Target, a nitroreductase family deazaflavin-dependent oxidoreductase from Actinomycetota: MGKVDAGGKTLRGRTTPLSAGESNRARRFMRRGSAWNVALYRRTKGRLGGKWRVGRTFLRGVPVCLVTTTGRRSGLPRTVPLLRLRDGDDVVIVASQGGMPRHPDWYFNIVANPAVHIEDFGDDFDAVATVADADTRARLWPRLVDMYPGFAMYQARADREIPVVVCRRQEAS

Starting binder, a nanobody (VHH): QVQLVESGGGLVQVGGSLRLSCVVSGSISSNYLIGWYRQAPGKRREMVADIDFLGNTDYAGSVKGRFTISRDNAKKTSYLQMNNVKPEDTGVYYCRLQEGTSYWGQGTQVTVSS

The two are predicted to dock like this:
Amino acid sequence: MGKVDAGGKTLRGRTTPLSAGESNRARRFMRRGSAWNVALYRRTKGRLGGKWRVGRTFLRGVPVCLVTTTGRRSGLPRTVPLLRLRDGDDVVIVASQGGMPRHPDWYFNIVANPAVHIEDFGDDFDAVATVADADTRARLWPRLVDMYPGFAMYQARADREIPVVVCRRQEAS
Amino acid sequence: QVQLVESGGGLVQVGGSLRLSCVVSGSISSNYLIGWYRQAPGKRREMVADIDFLGNTDYAGSVKGRFTISRDNAKKTSYLQMNNVKPEDTGVYYCRLQEGTSYWGQGTQVTVSS
């Protein structure tokens, strides 16, 4: 299995072992109990369950926050753990589901209702989620790829540009 | 005020095609989620398809590959192209716009006959 060029070139054929391993870990993370991971995250303020450790990022760990959206069909709260980058007081997340061709449900939920709640290592706040425009995305994408190189591979495989979402802190009323 | 007006419903033969339109009027940005829902008699209203302002789509499994949602932001119009229709596609089809607040059209009847 040859190495895959992560520099934005279109990938051909089967994925690399790192790519397959990262996909499998993403599925196990979600399947093994999003509910248990969320509870553990909340109880420990992210000390446990707050790092995503796969492949080249295993030792460093990619930071995870909890994002609660309003389900666009149900109107009920939906909490998901997501890889996040901090940009000042803002929380930046990526609408990728481990390189899957379909955007995740939480993405459509935030388009339907941009009001979200963020829990980020004990920093808990309400935010307004906005899909980044081209200039904002261009600024954030290199930092997202530096944090998690897998995003570059996901973008190379995607038929459409993967959305970047900026969650801006809202003051408590 | 935001208003939604659906059109294009009617009678269609099994295996046929029909195109629904939803025109959005009122003062609103384009940064909304627009979708199509349907309700058969005696059943819950269910999502058929969603589309965001960037063209990202999501479909119910029962219509994937047969229905296509699209939107023209300049015309403030969403379309649902229904191909290879089946009897179970019969129902009232509603346009829905979501931008924190949810708005519904009045619905348009689609009846699939054999």

The site centered on the target's helical residues Tyr107, Phe108, Val111 and Ala112. Around them lay Val131 on a strand and loops carrying Arg72, Arg73, Arg102, His103, Pro114 and Arg160. The nanobody met this surface with Leu33 of CDR1, much of CDR2, part of CDR3 and the framework residue Met47. Residues were numbered sequentially along each chain, not by an antibody scheme.

Every structure and every gain, loss or tie below was computed, not measured. Each mutant was made from, and compared with, the best design up to that point, called the parent.

The predicted outcome for N56H, in CDR2, was a gain in binding. Asn56 had hydrogen-bonded to target His103, Tyr107 and Arg160. His56 kept only the bond to Tyr107, but still packed against His103, Tyr107 and Phe108 and also reached Pro163. The backbone bond to target Arg160 passed from binder Leu54 to Gly55. Broader ring packing may have offset the lost polar contacts. This mutant became the parent.

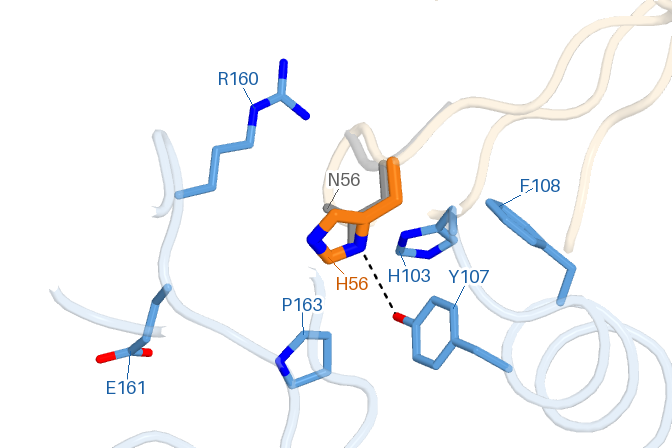
N56H near target His103, Tyr107, Phe108 and Pro163, with the old side chain gray, the new one orange and target residues blue. In every panel, a dashed line is a polar contact in that particular model; only those that persist from model to model count as bonds in the text.

The G100Y mutant was predicted to bind far less strongly than the parent. Gly100, in CDR3, had made a backbone-to-backbone hydrogen bond with target Ala112. With tyrosine there, no reliable pose emerged. The loop, as it then stood, may not have accommodated a large ring. Gly100 was kept.

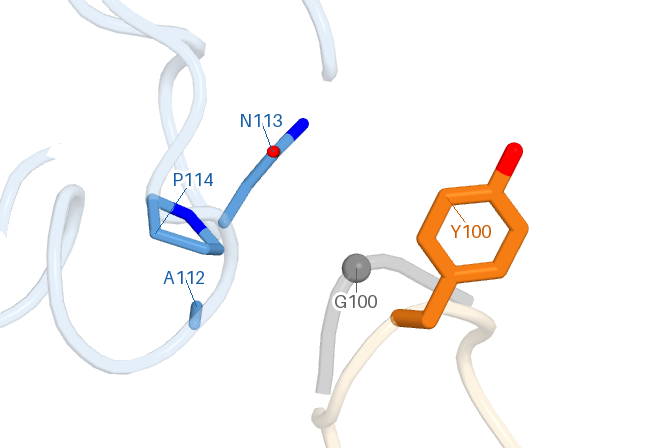
G100Y overlaid on the parent's pose, beside target Ala112, Asn113 and Pro114.

In the T57P mutant, the modelled interaction with the target was preserved. Thr57 of CDR2 had only grazed target Phe108, and proline grazed Phe108 and Arg102. Binder His56 lost its contacts with target Tyr107, and binder Asp50 its packing on target Arg72, without evident cost. Position 57 seemed peripheral, and the parent stayed.

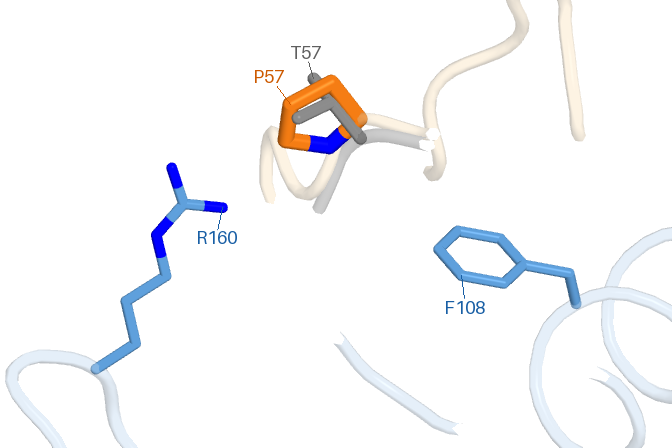
T57P with target Phe108 and Arg160.

Once D52L and F53A were introduced in CDR2, the nanobody became a far weaker predicted binder. Asp52 had hydrogen-bonded to target Tyr107 and packed against it and Val111, while Phe53 had covered target Val111 and Val131. The mutant could not be placed with confidence. It lacked both a hydrogen-bond acceptor and an aromatic ring, so neither substitution could be blamed alone. Both were dropped.

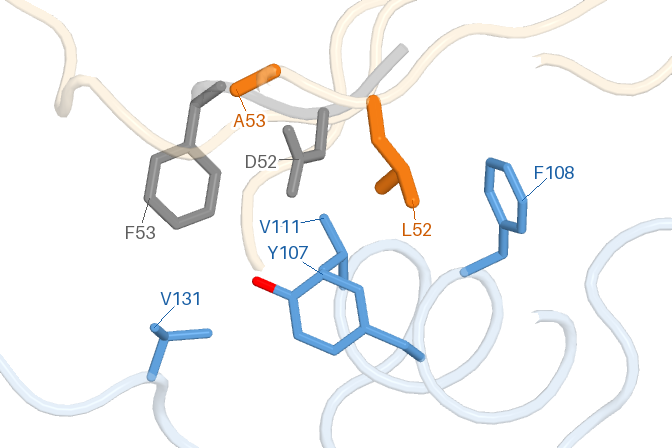
D52L and F53A near target Tyr107, Phe108, Val111 and Val131.

For E99R, in CDR3, the computed result was a gain. Glu99 had made only marginal contact with target Ala112 in the parent. Arg99 formed a backbone-to-backbone hydrogen bond with Ala112 and packed on target Pro114, although binder Asp50 lost its packing on target Arg72. No new salt bridge appeared, so the benefit probably came from a better-seated backbone and arginine's long aliphatic stem. This mutant became the parent.

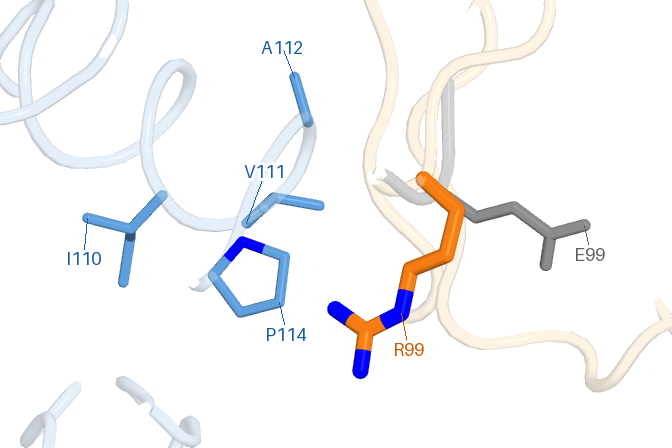
E99R beside target Val111, Ala112 and Pro114.

The double mutant L33M/D58N was expected to bind less strongly than the parent. Leu33 had packed on target Val111 and Ala112, and methionine added Phe108. In CDR2, Asp58 had formed salt bridges with target Arg72, Arg73 and Arg102, while sitting near the like-charged Asp105. Asn58 kept the packing on target Phe108 but traded the bridges for a hydrogen bond to Arg102. Binder His56 also stopped packing on target Tyr107. The cost could not be assigned to either substitution, and neither was kept.

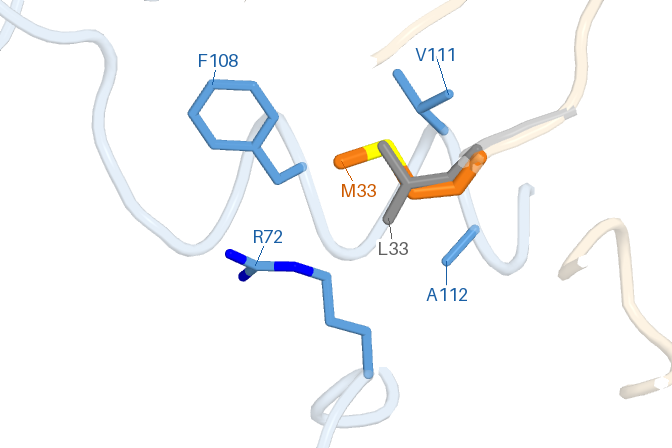
L33M with target Arg72, Phe108, Val111 and Ala112.

In the L33R mutant, the predicted interaction was greatly weakened. Leu33 had rested on the small nonpolar side chains of target Val111 and Ala112, and with arginine no dependable pose was found. Burying a long, positively charged group on that patch, near target Arg72, was probably unfavorable. Leu33 stayed.

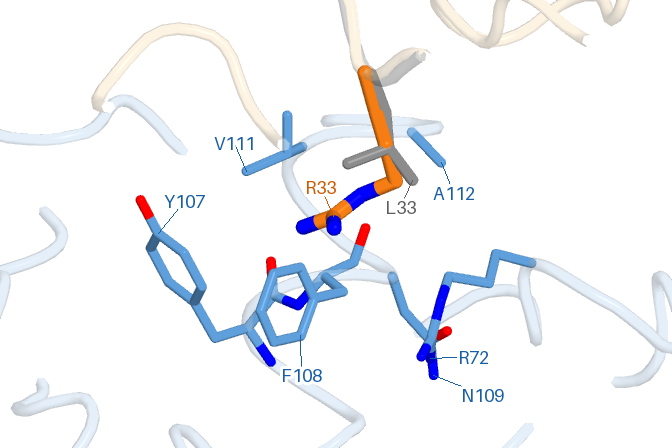
L33R overlaid on the parent's pose, near target Arg72, Phe108, Val111 and Ala112.

With L33M and D58E together, the nanobody became a much weaker binder in the model. No trustworthy pose replaced the packing of Leu33 and the salt bridges of Asp58, even though glutamate kept the charge. This mutant differed from L33M/D58N only at position 58, so alongside Met33, glutamate fared worse than asparagine. Its extra length may have fitted poorly between the target's arginines and Asp105. The parent was unchanged.

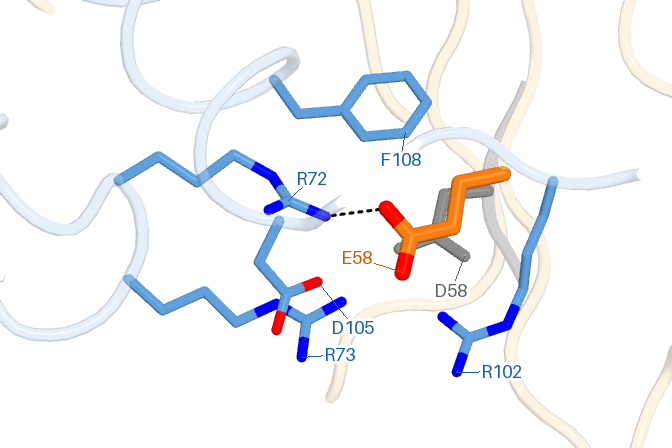
D58E among target Arg72, Arg73, Arg102, Asp105 and Phe108.

The predicted outcome for G55M, in CDR2, was a wash. Gly55 had hydrogen-bonded to target Arg160 through its backbone, and Met55 did the same without adding contacts. The new side chain apparently had room but nothing to grip. It was not carried forward.

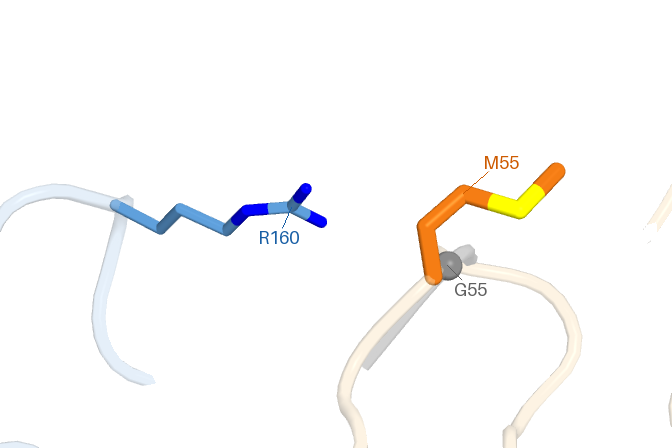
G55M beside target Arg160.

The D52N mutant was computed to bind far less strongly than the parent. Asp52 had bonded to target Tyr107 and packed on Tyr107 and Val111, whereas the asparagine mutant had no convincing pose. The two side chains are nearly the same size, which suggested that the carboxylate itself mattered, perhaps as a stronger acceptor for the tyrosine hydroxyl. Asp52 was retained.

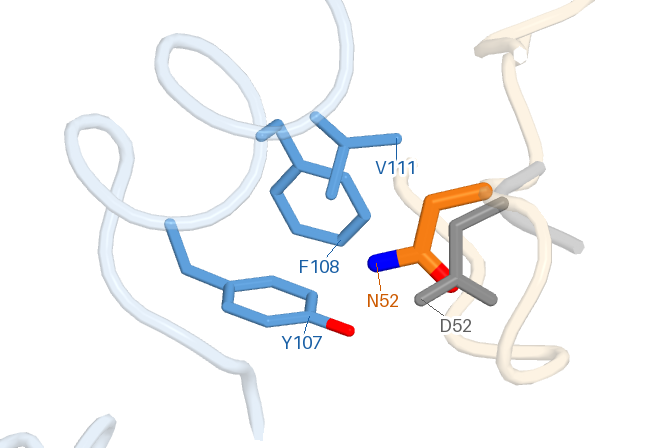
D52N overlaid on the parent's pose, with target Tyr107, Phe108 and Val111.

In the D52Y/F53L mutant, the modelled interaction was severely weakened. The position of the binder became uncertain, leaving no clear replacement for the bond from Asp52 to target Tyr107 or the packing of Phe53 on target Val111 and Val131. Removing the carboxylate could have been enough, given D52N, so little was learned about leucine at 53. Both substitutions were discarded.

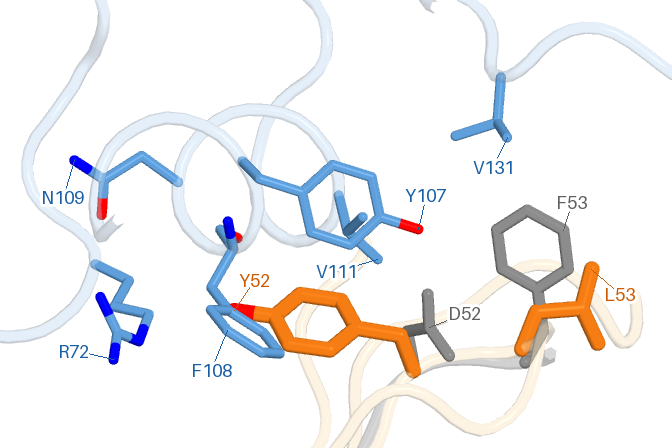
D52Y and F53L overlaid on the parent's pose, near target Tyr107, Val111 and Val131.

Once D58T was introduced, the nanobody was predicted to be neither a tighter nor a weaker binder. Thr58 gave up the salt bridges to target Arg72, Arg73 and Arg102 and kept only the packing on Phe108. It also escaped the repulsion from target Asp105, which may have balanced the loss. Missing bridges alone therefore seemed an incomplete explanation for L33M/D58N. The parent kept Asp58.

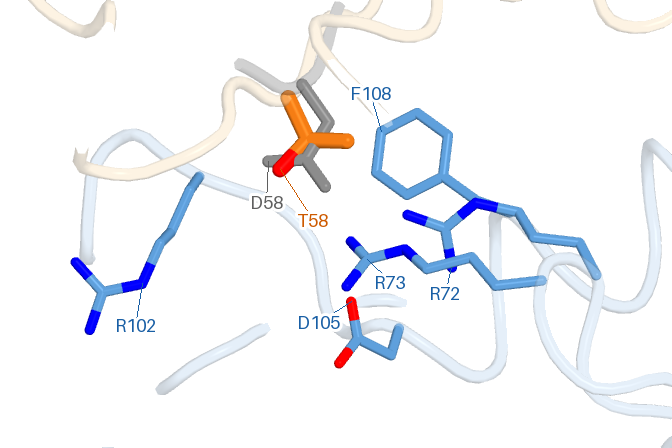
D58T among target Arg72, Arg73, Arg102, Asp105 and Phe108.

For H56N with G100Y, the computed outcome was a gain. The restored Asn56 regained hydrogen bonds to target His103 and Arg160 and kept the one to Tyr107, though it no longer packed on that ring. Tyr100 held the backbone bond to target Ala112 and added packing on Pro114. Each substitution ran against an earlier result: histidine had been favored at 56, and G100Y had been very costly beside His56 and Glu99. Arg99 or Asn56 may have allowed the tyrosine to settle, but the contributions were not separated. This mutant became the parent.

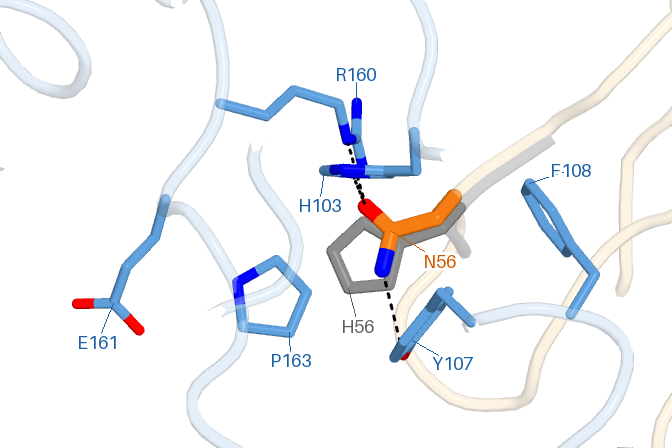
H56N near target His103, Tyr107, Phe108 and Arg160.

The Q98N mutant was expected to bind far less strongly than the parent. Gln98, in CDR3, had hydrogen-bonded to the backbone of target Arg72 and packed on Ala112. Asn98, one methylene shorter, kept the packing but lost the bond. Binder Arg99 also exchanged its backbone bond with target Ala112 for a bond to the Val111 backbone. Glutamine's reach appeared to hold the loop in register, and it was kept.

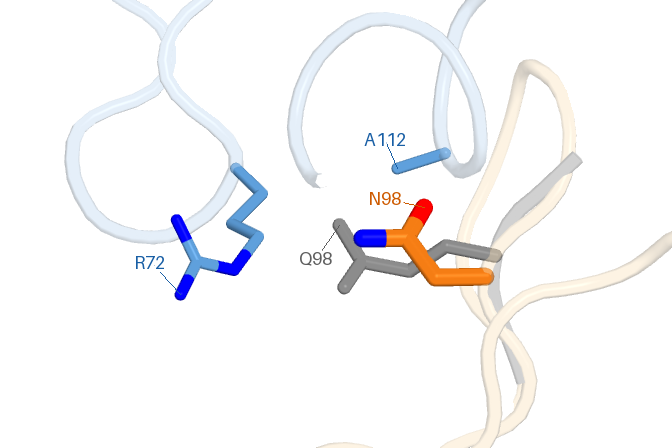
Q98N with target Arg72 and Ala112.

In the F53A/Y100Q mutant, the predicted interaction was weakened. Ala53 made no lasting contact where phenylalanine had covered target Val111 and Val131. Gln100 kept the backbone bond to target Ala112 but packed on Asn113 instead of Pro114. Binder Lys64 also came close to the like-charged target Arg102. Reduced nonpolar packing was a plausible cause, though the share of each substitution was unknown. Neither was adopted.

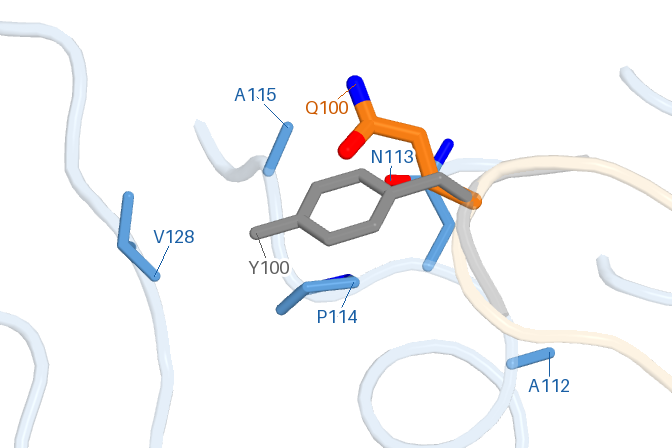
Y100Q near target Ala112, Asn113 and Pro114.

With L33Y, the nanobody became a far weaker predicted binder. Leu33 had packed on target Phe108, Val111 and Ala112. Tyr33 lay instead against target Met153 and Ala156, in a different pose. The ring was probably too bulky for the original patch, and the parent stayed.

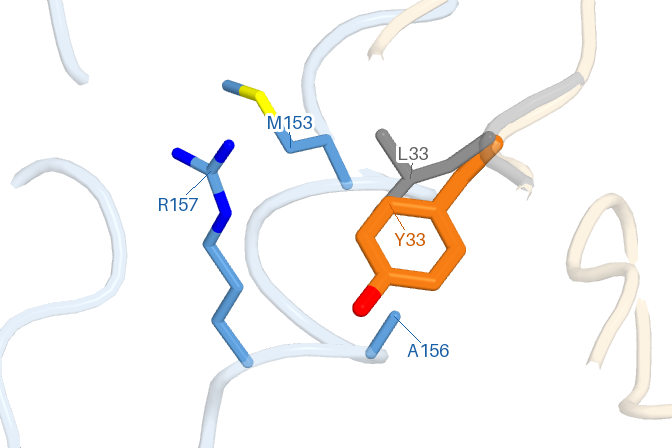
L33Y near target Met153, Ala156 and Arg157, with the parent overlaid on the mutant's pose.

The computed outcome for D58S with R96Y was a large loss. Asp58 had bridged to the target's arginines, and Arg96 of CDR3 had hydrogen-bonded to the backbone of target Arg72. The mutant had no well-defined pose. The earlier tolerance of threonine at 58 cast suspicion on R96Y, but serine was not tested alone. Both substitutions were dropped.

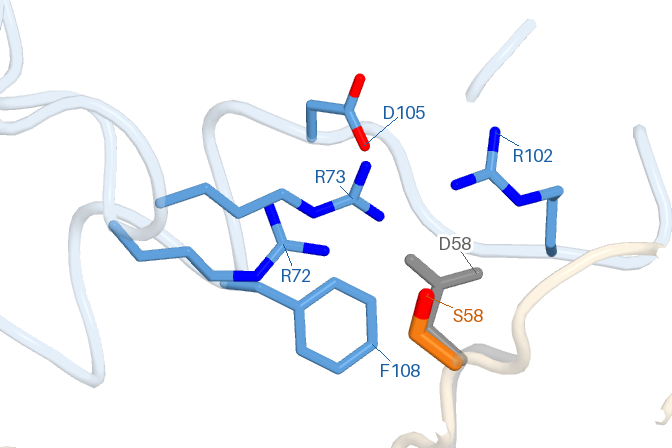
D58S overlaid on the parent's pose, among target Arg72, Arg73, Arg102 and Asp105.

The Q98I/R99F mutant was predicted to bind far less strongly than the parent. Gln98 had bonded to the backbone of target Arg72, and Arg99 had engaged target Ala112 and Pro114. No reliable arrangement was found for the mutant. Isoleucine has no side-chain hydrogen-bonding group, so the loss was consistent with Q98N, while the effect of Phe99 remained unresolved. The parent was retained.

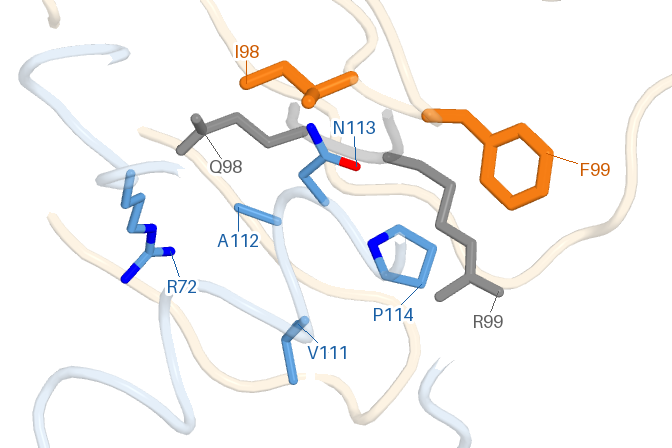
Q98I and R99F near target Arg72, Ala112 and Pro114.

The best design overall was the one produced by H56N/G100Y. Because position 56 had returned to asparagine, it differed from the start only by E99R and G100Y. It was predicted to bind far better than the start, with a confidently modelled interface.

Final sequence: QVQLVESGGGLVQVGGSLRLSCVVSGSISSNYLIGWYRQAPGKRREMVADIDFLGNTDYAGSVKGRFTISRDNAKKTSYLQMNNVKPEDTGVYYCRLQRYTSYWGQGTQVTVSS

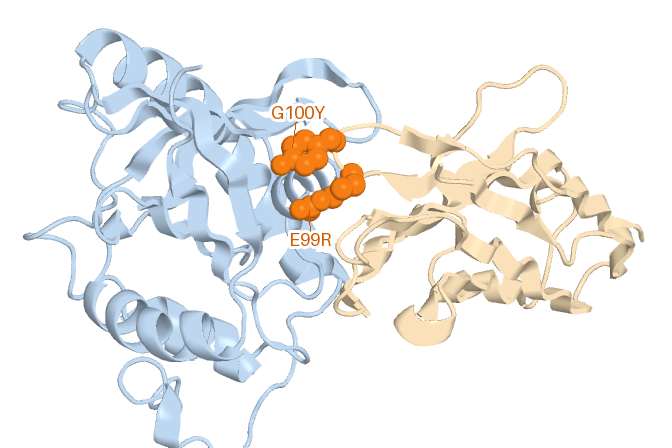
The final complex, with the target pale blue, the binder pale orange and side chains that differ from the start as orange spheres.

The predictions favored a binder that covered the target's nonpolar helix face and anchored itself with well-placed hydrogen bonds. Leucine at binder position 33 suited target Phe108, Val111 and Ala112, whereas arginine and tyrosine there were very costly. Position 52 called for aspartate against target Tyr107, with even asparagine disfavored. Phe53 covered target Val111 and Val131, although it was never changed alone. Position 56 accepted asparagine or histidine, depending on context. Position 58 worked with a short side chain, aspartate or threonine, while glutamate fared badly alongside Met33. The substitutions tried at 55 and 57 offered nothing.

In CDR3, the predictions favored keeping Gln98, and more tentatively Arg96, bonded to the backbone of target Arg72. Arg99 and Tyr100 bonded through their backbones to target Ala112 and packed on Pro114, but the tyrosine was favored only in the presence of Arg99 and Asn56. The clearest things to avoid were bulk or positive charge at 33, loss of the carboxylate at 52 and a shorter side chain at 98.